# A nanobody against a Mucilaginibacter PqqD family protein

The target, a PqqD family protein from Mucilaginibacter or possibly one domain of it: MTHLNLPKKVKISDNVLFQQINNECVLLDMDSEQYFGLNDVGARIWQILSEDGDTEKALLQLLAEYETDETTLRTDFVNLLTELGNEKLIVIEN

The starting nanobody: QVQLVESGGGLVQPGGSLRLSCAASGFTFSDGVTGWFRQDPGKEREFVAALSRFGFLAAYADSVKGRFTISRDNAKNTLYLQMNNPKPEDTAVYYCARRYGSRLSRDYEDYDYWGQGTQVTVSS

In silico complex, binder last:
């Protein structure tokens, strides 16, 4: 079982554009020309991190916006950051 | 015993909609990446869409962007492909597939389990 710690800070990759198309949030990686979709929670997290990459601040903001406990939200947040990092859509900074 | 069973294929008119289902057993979606591919006779399987292990992130082929949506229901262990505004060129056999790992691969050779496929035909 792999345990993923919340990184201290993340940065949106320089060549990734965020756009809403109809009811979907889309990321375009301009380097690879690949499109990605985000679900509602993923899109909100992306927007927050685009303004400030401090992950603990982002977690606190998300806890105020969603009716869920901290353990569940932290797990989802770490999992999303891992997925975004695996696709090189963000850069993890510690 | 990993099993993937597609359903929901059929005849659809351009401008209509169709939802494909893929009932999965023998694994949990968080074990790997799942997705949809399609195939014309005599050609290799073509990437359509993939959904990440935890379901937050999806990748789409350029040809279906904005028209198709991949999703899943964890309680039913079922993957979906919602096909809106289908075009005649979307006619194909659609396959559900799975790979271990975390990257959203567009290469059919990276997927290790496949369903038997469901035919989608878009009439003119």
């Amino acid at each position: 079982m792999t345990h993923l710690n919340l990184p201290k800070k993340v940065k949106i990759s320089d060549n990734v554009l965020f756009q809403q198309i109809n009811n979907e949030c889309v990321l375009l990686d301009m380097d690879s020309e690949q499109y990605f979709g985000l679900n509602d929670v993923g899109a909100r997290i992306w927007q927050i991190l685009s303004e400030d990459g401090d992950t603990e601040k982002a977690l606190l903001q998300l806890l105020a916006e969603y009716e869920t406990d901290e353990t569940t939200l932290r797990t989802d947040f770490v999992n999303l950051l891992t997925e975004l990092g695996n696709e090189k859509l963000i850069v993890i900074e510690n | 015993q990993v099993q993937l069973v597609e359903s929901g294929g059929g005849l659809v008119q351009p401008g209509g909609s169709l939802r494909l289902s893929c009932a999965a057993s023998g694994f949990t979606f968080s074990d790997g990446v799942t997705g949809w591919f399609r195939q014309d006779p005599g050609k290799e399987r073509e990437f359509v869409a993939a959904l990440s292990r935890f379901g937050f992130l999806a990748a789409y082929a350029d040809s279906v962007k904005g028209r198709f949506t991949i999703s899943r229901d964890n309680a039913k262990n079922t993957l979906y492909l919602q096909m809106n505004n289908p075009k005649p060129e979307d006619t194909a056999v659609y396959y559900c597939a799975r790979r271990y790992g975390s990257r959203l691969s567009r290469d059919y050779e990276d997927y290790d389990y496949w369903g038997q496929g469901t035919q989608v035909t878009v009439s003119s």

All structures here were models of the complex, and all binding outcomes were predicted from them rather than measured. Residues are numbered sequentially along each chain, not by an antibody scheme.

The site comprised a target strand, Gln34 to Leu38, the following loop residue Asn39, and a helical face running from Asp76 to Glu87. The nanobody's CDR2 and adjoining framework made backbone hydrogen bonds to target Tyr35, Gly37 and Asn39, while CDR3 reached Gln34, Phe36, Asn86 and Glu87. Each mutant was built on and compared with the best design so far, called the reference.

## CDR2 against the helix

The first change was Phe56Met. In CDR2, Phe56 lay against target Asp76 and Leu80 and made a backbone hydrogen bond to Asn39. With methionine, predicted binding came out stronger than for the starting design, and this mutant became the reference. Met56 kept those contacts and added packing against target Asn39 and Asn79. A flexible hydrophobic chain probably followed this surface better than a rigid ring.

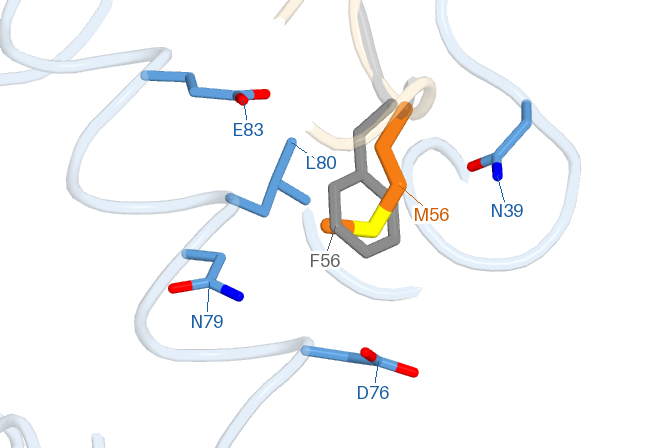
Phe56Met beside target Asn39, Asp76, Asn79 and Leu80, with the old side chain gray, the new one orange and target residues blue. Throughout, dashed lines are the polar contacts of just the one model drawn; only those that persist from model to model count as bonds in the text.

Ser52Phe replaced a CDR2 serine that touched and hydrogen-bonded to target Glu83. The computed outcome was an improvement, and the change was carried forward. Phe52 gave up the hydrogen bond but lay against target Phe36, Glu83 and Glu87, while binder Asp62 gained a hydrogen bond to Tyr35. Covering an aromatic neighbour and the glutamates' aliphatic stems seemed worth more than one polar contact.

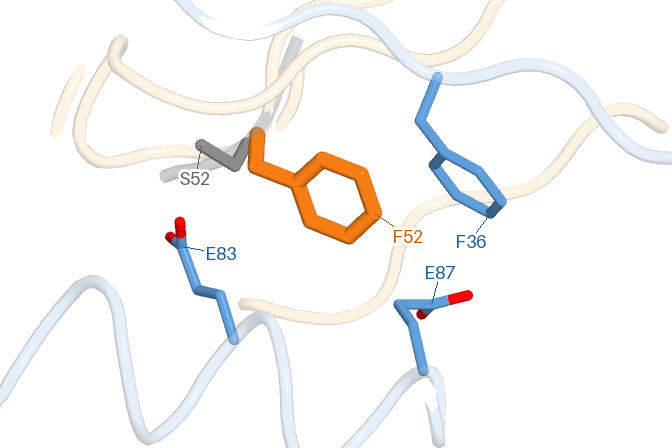
Ser52Phe with target Phe36, Glu83 and Glu87.

## CDR2 along the strand

Ala59Leu enlarged a side chain that rested on target Phe36. Introduced into the reference, it was a predicted setback. Leu59 also reached target Gln34, but binder Asp62 lost its bond to Tyr35, so the extra bulk may have disturbed the fit along the strand.

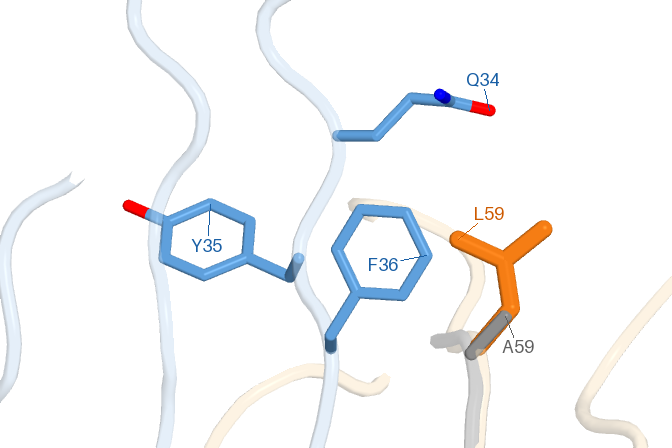
Ala59Leu with target Gln34, Tyr35 and Phe36.

Ala58Thr altered the residue whose backbone paired with target Gly37. Modelled binding came out weaker than for the reference. Thr58 kept the pairing and added a hydrogen bond to the Gly37 backbone, but binder Tyr60 lost its packing on Phe36 and Gly37. A branched side chain perhaps kept the strands from lying close.

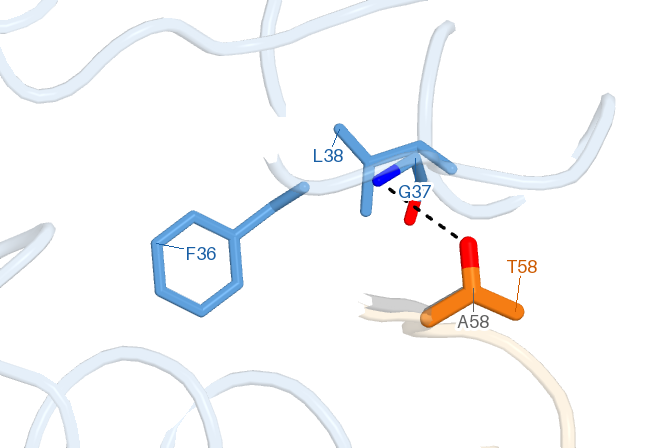
Ala58Thr with target Phe36, Gly37 and Leu38.

## Between strand and helix

Leu57Thr changed a CDR2 leucine that spanned Phe36 and Leu38 on the target strand and Glu83 and Leu84 on the helix. The predicted outcome was a large loss. Thr57 hydrogen-bonded to Glu83 but no longer reached Leu84, the nanobody shifted, and its Tyr60 lost packing on the strand. Polar contacts apparently could not substitute for filling this mostly hydrophobic recess.

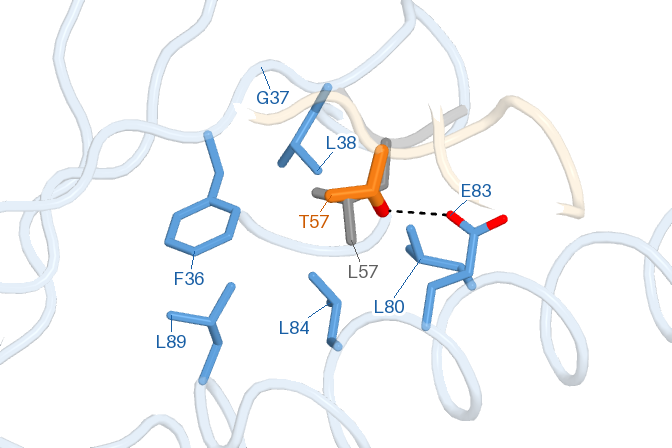
Leu57Thr with target Phe36, Leu38, Glu83 and Leu84.

Leu57Tyr put an aromatic ring among the same four target residues. It was a severe setback for computed binding. The model yielded no reliable arrangement of the complex, so there were no contacts to interpret, though tyrosine may simply have been too large.

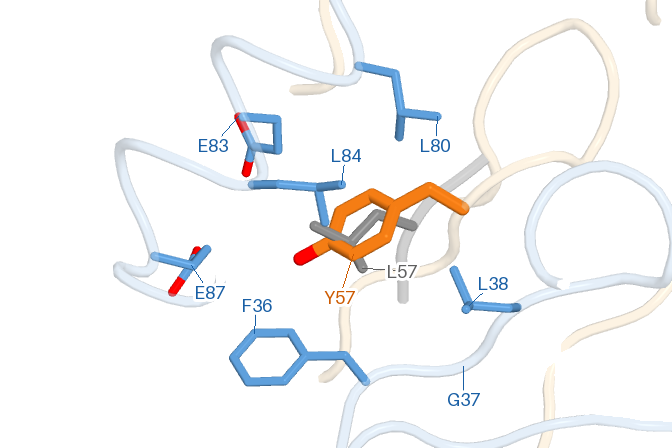
Leu57Tyr with target Phe36, Leu38, Glu83 and Leu84.

Phe52His exchanged the ring lying on target Phe36, Glu83 and Glu87 for a smaller, polar one. With histidine, predicted binding came out weaker. His52 touched both glutamates and hydrogen-bonded to Glu87, but lost Phe36, which was probably the more valuable partner.

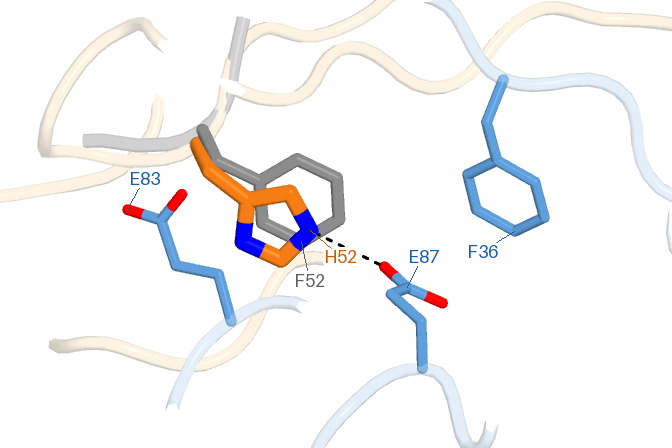
Phe52His with target Phe36, Glu83 and Glu87.

## The patch around Asp76 and Leu80

Met56Arg introduced a positive charge where methionine packed against target Asn39, Asp76 and Leu80. The modelled outcome was a large loss. Arg56 formed a salt bridge with Asp76 and touched Val41, but left Leu80. The ion pair apparently did not repay the lost hydrophobic contact.

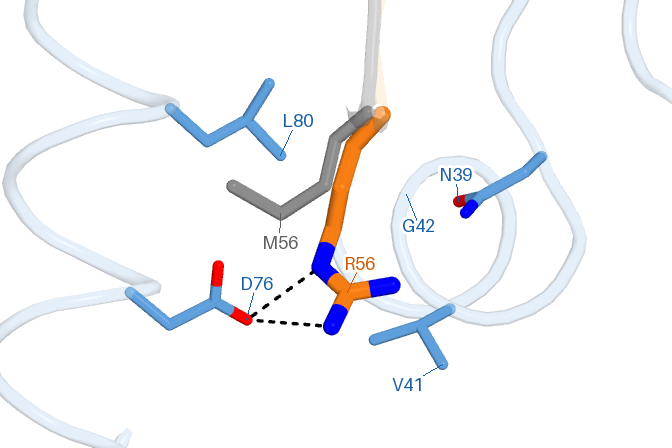
Met56Arg with target Asn39, Val41, Asp76 and Leu80.

Met56Gln offered the same patch a neutral, polar side chain of similar length. This was a major predicted setback. Gln56 still touched target Asn39 and Leu80 and hydrogen-bonded to the Asp76 backbone. Reaching Leu80 was therefore not enough, and partly burying an amide was probably costly.

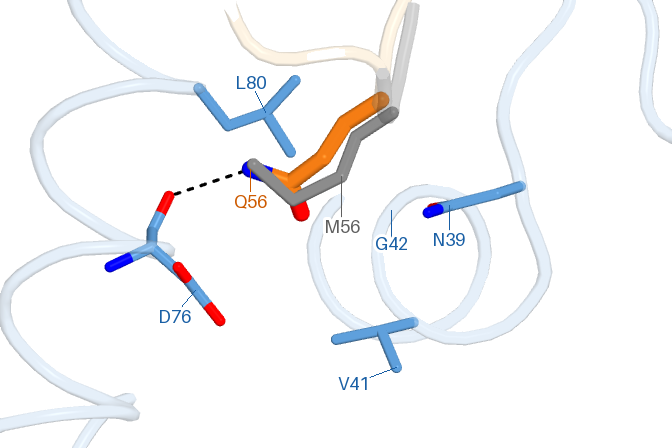
Met56Gln with target Asn39, Asp76 and Leu80.

Met56Ile placed a shorter, branched hydrophobic residue there. Computed binding came out weaker than for the reference. Ile56 kept target Asn39 and Leu80 but lost Asp76, and binder Phe54 lost a backbone hydrogen bond to Glu83. The loss was smaller than with arginine or glutamine, suggesting that nonpolar character mattered most, followed by shape.

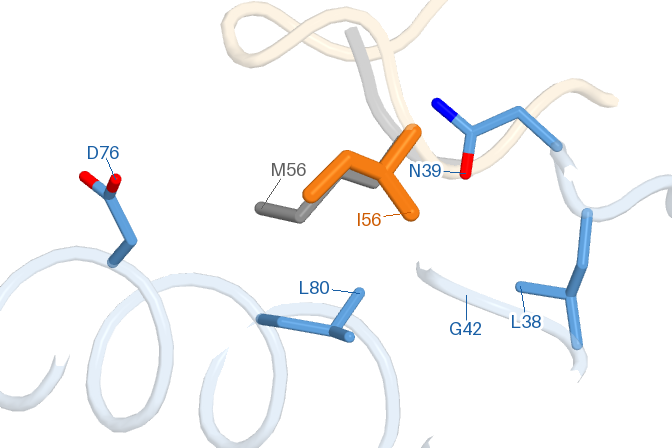
Met56Ile with target Asn39, Asp76 and Leu80.

## The surfaces flanking Phe36

Leu57Asn put an amide of roughly leucine's shape against target Phe36, Leu38, Glu83 and Leu84. The predicted outcome was a large loss. No trustworthy complex emerged, which would fit a recess that tolerates polar groups poorly.

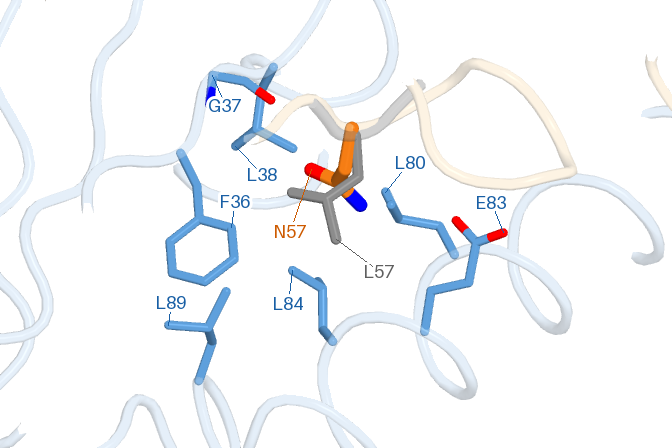
Leu57Asn, laid onto the earlier design's pose, with target Phe36, Leu38, Glu83 and Leu84.

Leu57Val kept that position hydrophobic but shortened it. Introduced into the reference, it was a severe setback for modelled binding. Of leucine's four target partners, Val57 retained only Phe36, and binder Tyr60 again lost packing on the strand. The recess seemed to need leucine's reach as well as its chemistry.

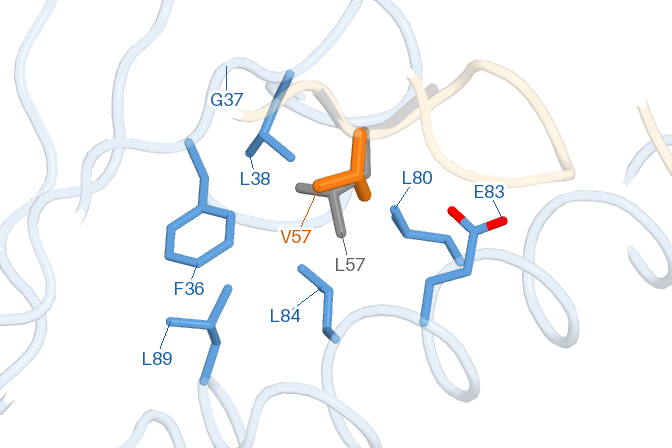
Leu57Val with target Phe36, Leu38, Glu83 and Leu84.

Phe52Leu substituted an aliphatic side chain for the ring on target Phe36, Glu83 and Glu87. With leucine, predicted binding came out weaker. Leu52 touched only Glu83, suggesting that hydrophobicity without the ring's breadth could not span this surface.

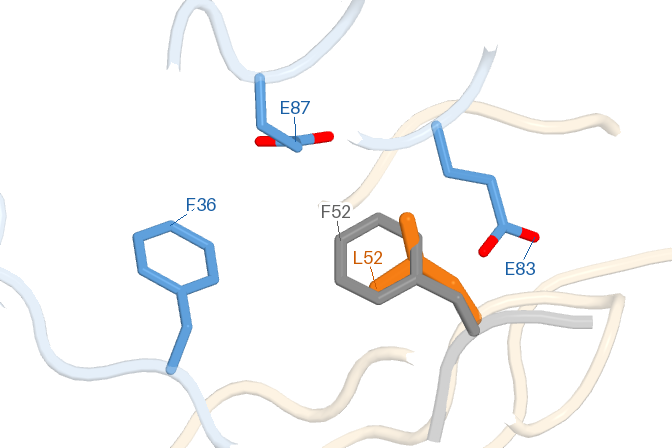
Phe52Leu with target Phe36, Glu83 and Glu87.

## CDR3

Arg103Thr removed a CDR3 arginine that only grazed target Asn86 in the reference. The computed outcome was essentially no change, and arginine was retained. Thr103 made no persistent target contact, consistent with a peripheral position.

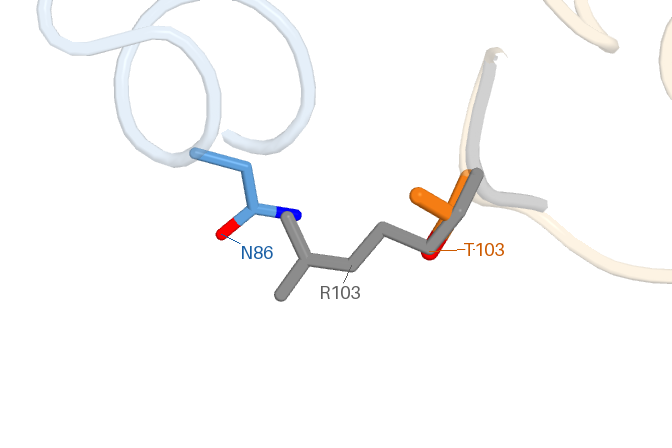
Arg103Thr with target Asn86.

Leu104Phe enlarged the next residue, which had touched target Phe36 and Glu87 at the start but had no stable contact in the reference. It was a predicted improvement, and this mutant became the reference. Phe104 packed against target Gln34, Phe36 and Glu87. Binder Tyr60 gained a backbone hydrogen bond to Gln34, although Asp62 lost its bond to Tyr35. The larger ring probably closed a gap that leucine had left.

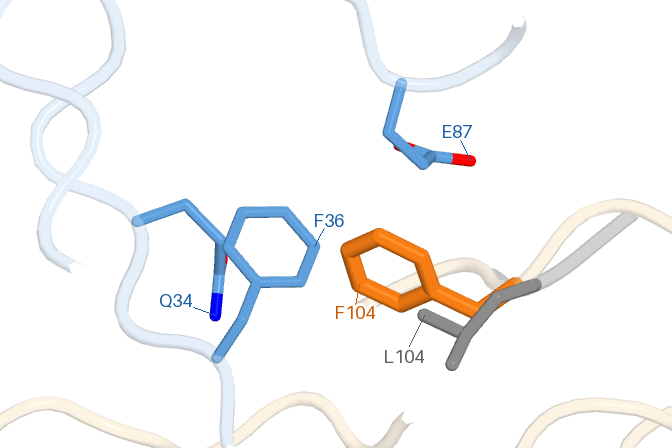
Leu104Phe with target Gln34, Phe36 and Glu87.

## CDR2 at Gly37 and Glu83

Ala58Pro changed the residue paired through its backbone with target Gly37. With proline, modelled binding came out far weaker, and no dependable complex was obtained. Proline lacks an amide hydrogen and constrains the chain, so it probably disrupted the strand pairing.

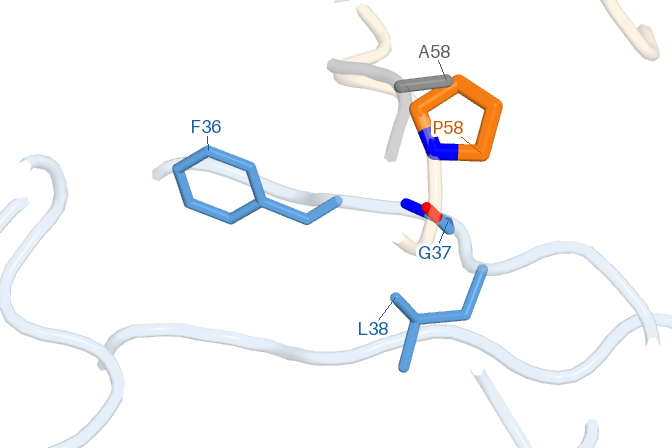
Ala58Pro, laid onto the earlier design's pose, with target Phe36, Gly37 and Leu38.

Phe52Asp put a carboxylate in place of the ring on target Phe36, Glu83 and Glu87. The predicted outcome was a large loss. Asp52 touched only Glu83, bringing like charges together, and binder Tyr60, Phe104 and Arg106 all lost contact with Gln34. Repulsion likely compounded the missing aromatic packing.

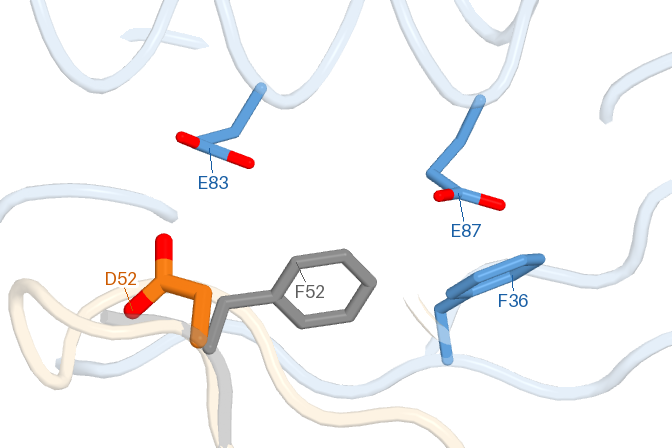
Phe52Asp with target Phe36, Glu83 and Glu87.

Phe52His was then tried with Phe104 present, replacing the same ring. Here it was a severe setback for computed binding. His52 again hydrogen-bonded to target Glu87 and missed Phe36, and the same three binder residues lost Gln34 despite new backbone bonds to Glu83. Phe52 may have helped to position CDR3 as well.

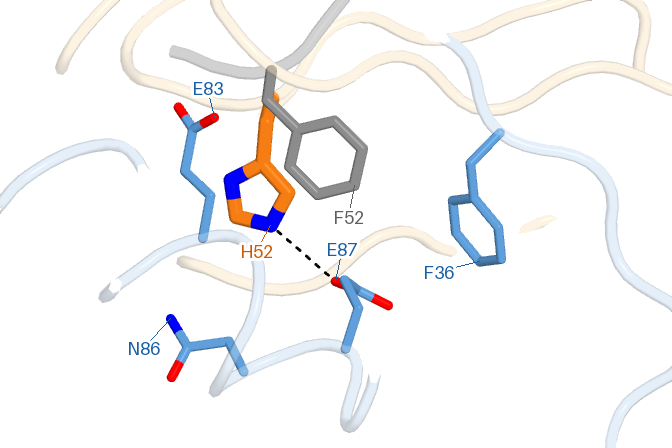
Phe52His with target Phe36, Glu83, Asn86 and Glu87.

Arg53Tyr altered a CDR2 residue whose backbone hydrogen-bonded to target Glu83. With tyrosine, predicted binding came out far weaker. Tyr53 scarcely contacted Glu83, and binder Tyr60 and Phe104 lost Gln34. These contacts did not fully explain so large a loss, though removing a positive charge near an acidic helix may have contributed.

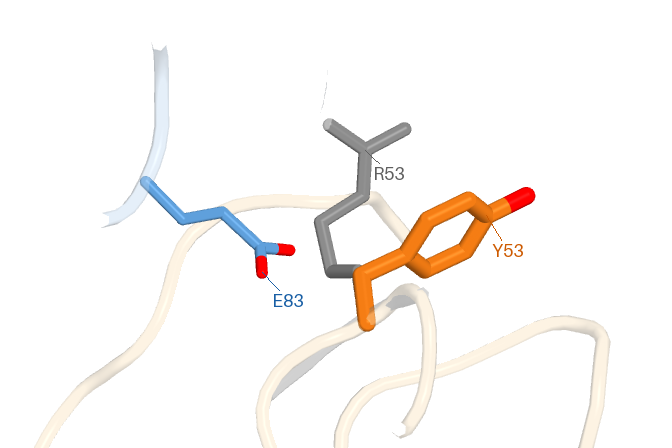
Arg53Tyr with target Glu83.

## What the target asks of a binder

The best design was Ser52Phe/Phe56Met/Leu104Phe, with a confidently modelled interface and far better predicted binding than the starting nanobody.

Its sequence: QVQLVESGGGLVQPGGSLRLSCAASGFTFSDGVTGWFRQDPGKEREFVAALFRFGMLAAYADSVKGRFTISRDNAKNTLYLQMNNPKPEDTAVYYCARRYGSRFSRDYEDYDYWGQGTQVTVSS

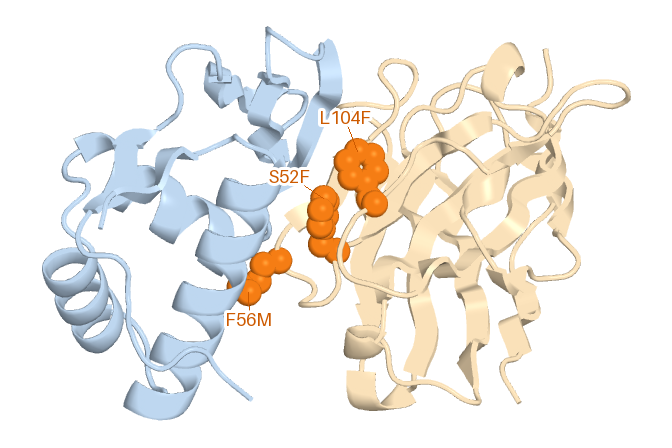
The final complex, with the target pale blue, the binder pale orange and the side chains that differ from the start as orange spheres.

The predictions favored nonpolar side chains of the right shape, built around backbone pairing with target Tyr35, Gly37 and Asn39. Binder position 57 was especially demanding, and only leucine, of the residues tried, suited the recess formed by target Phe36, Leu38, Glu83 and Leu84. Phenylalanines were preferred at 52 and 104, both against target Phe36 and Glu87, and methionine at 56, over Asp76 and Leu80.

The models also favored keeping alanine at binder positions 58 and 59 and arginine at 53. Position 103 seemed tolerant when tested, although its arginine formed a salt bridge with target Glu87 in the final model.

The predictions argued against bulk or proline along the paired strand, an acid beside target Glu83, and polar residues at binder positions 52, 56 and 57. Although the helix was acidic, no hydrogen bond or salt bridge introduced at those positions made up for the nonpolar packing it replaced.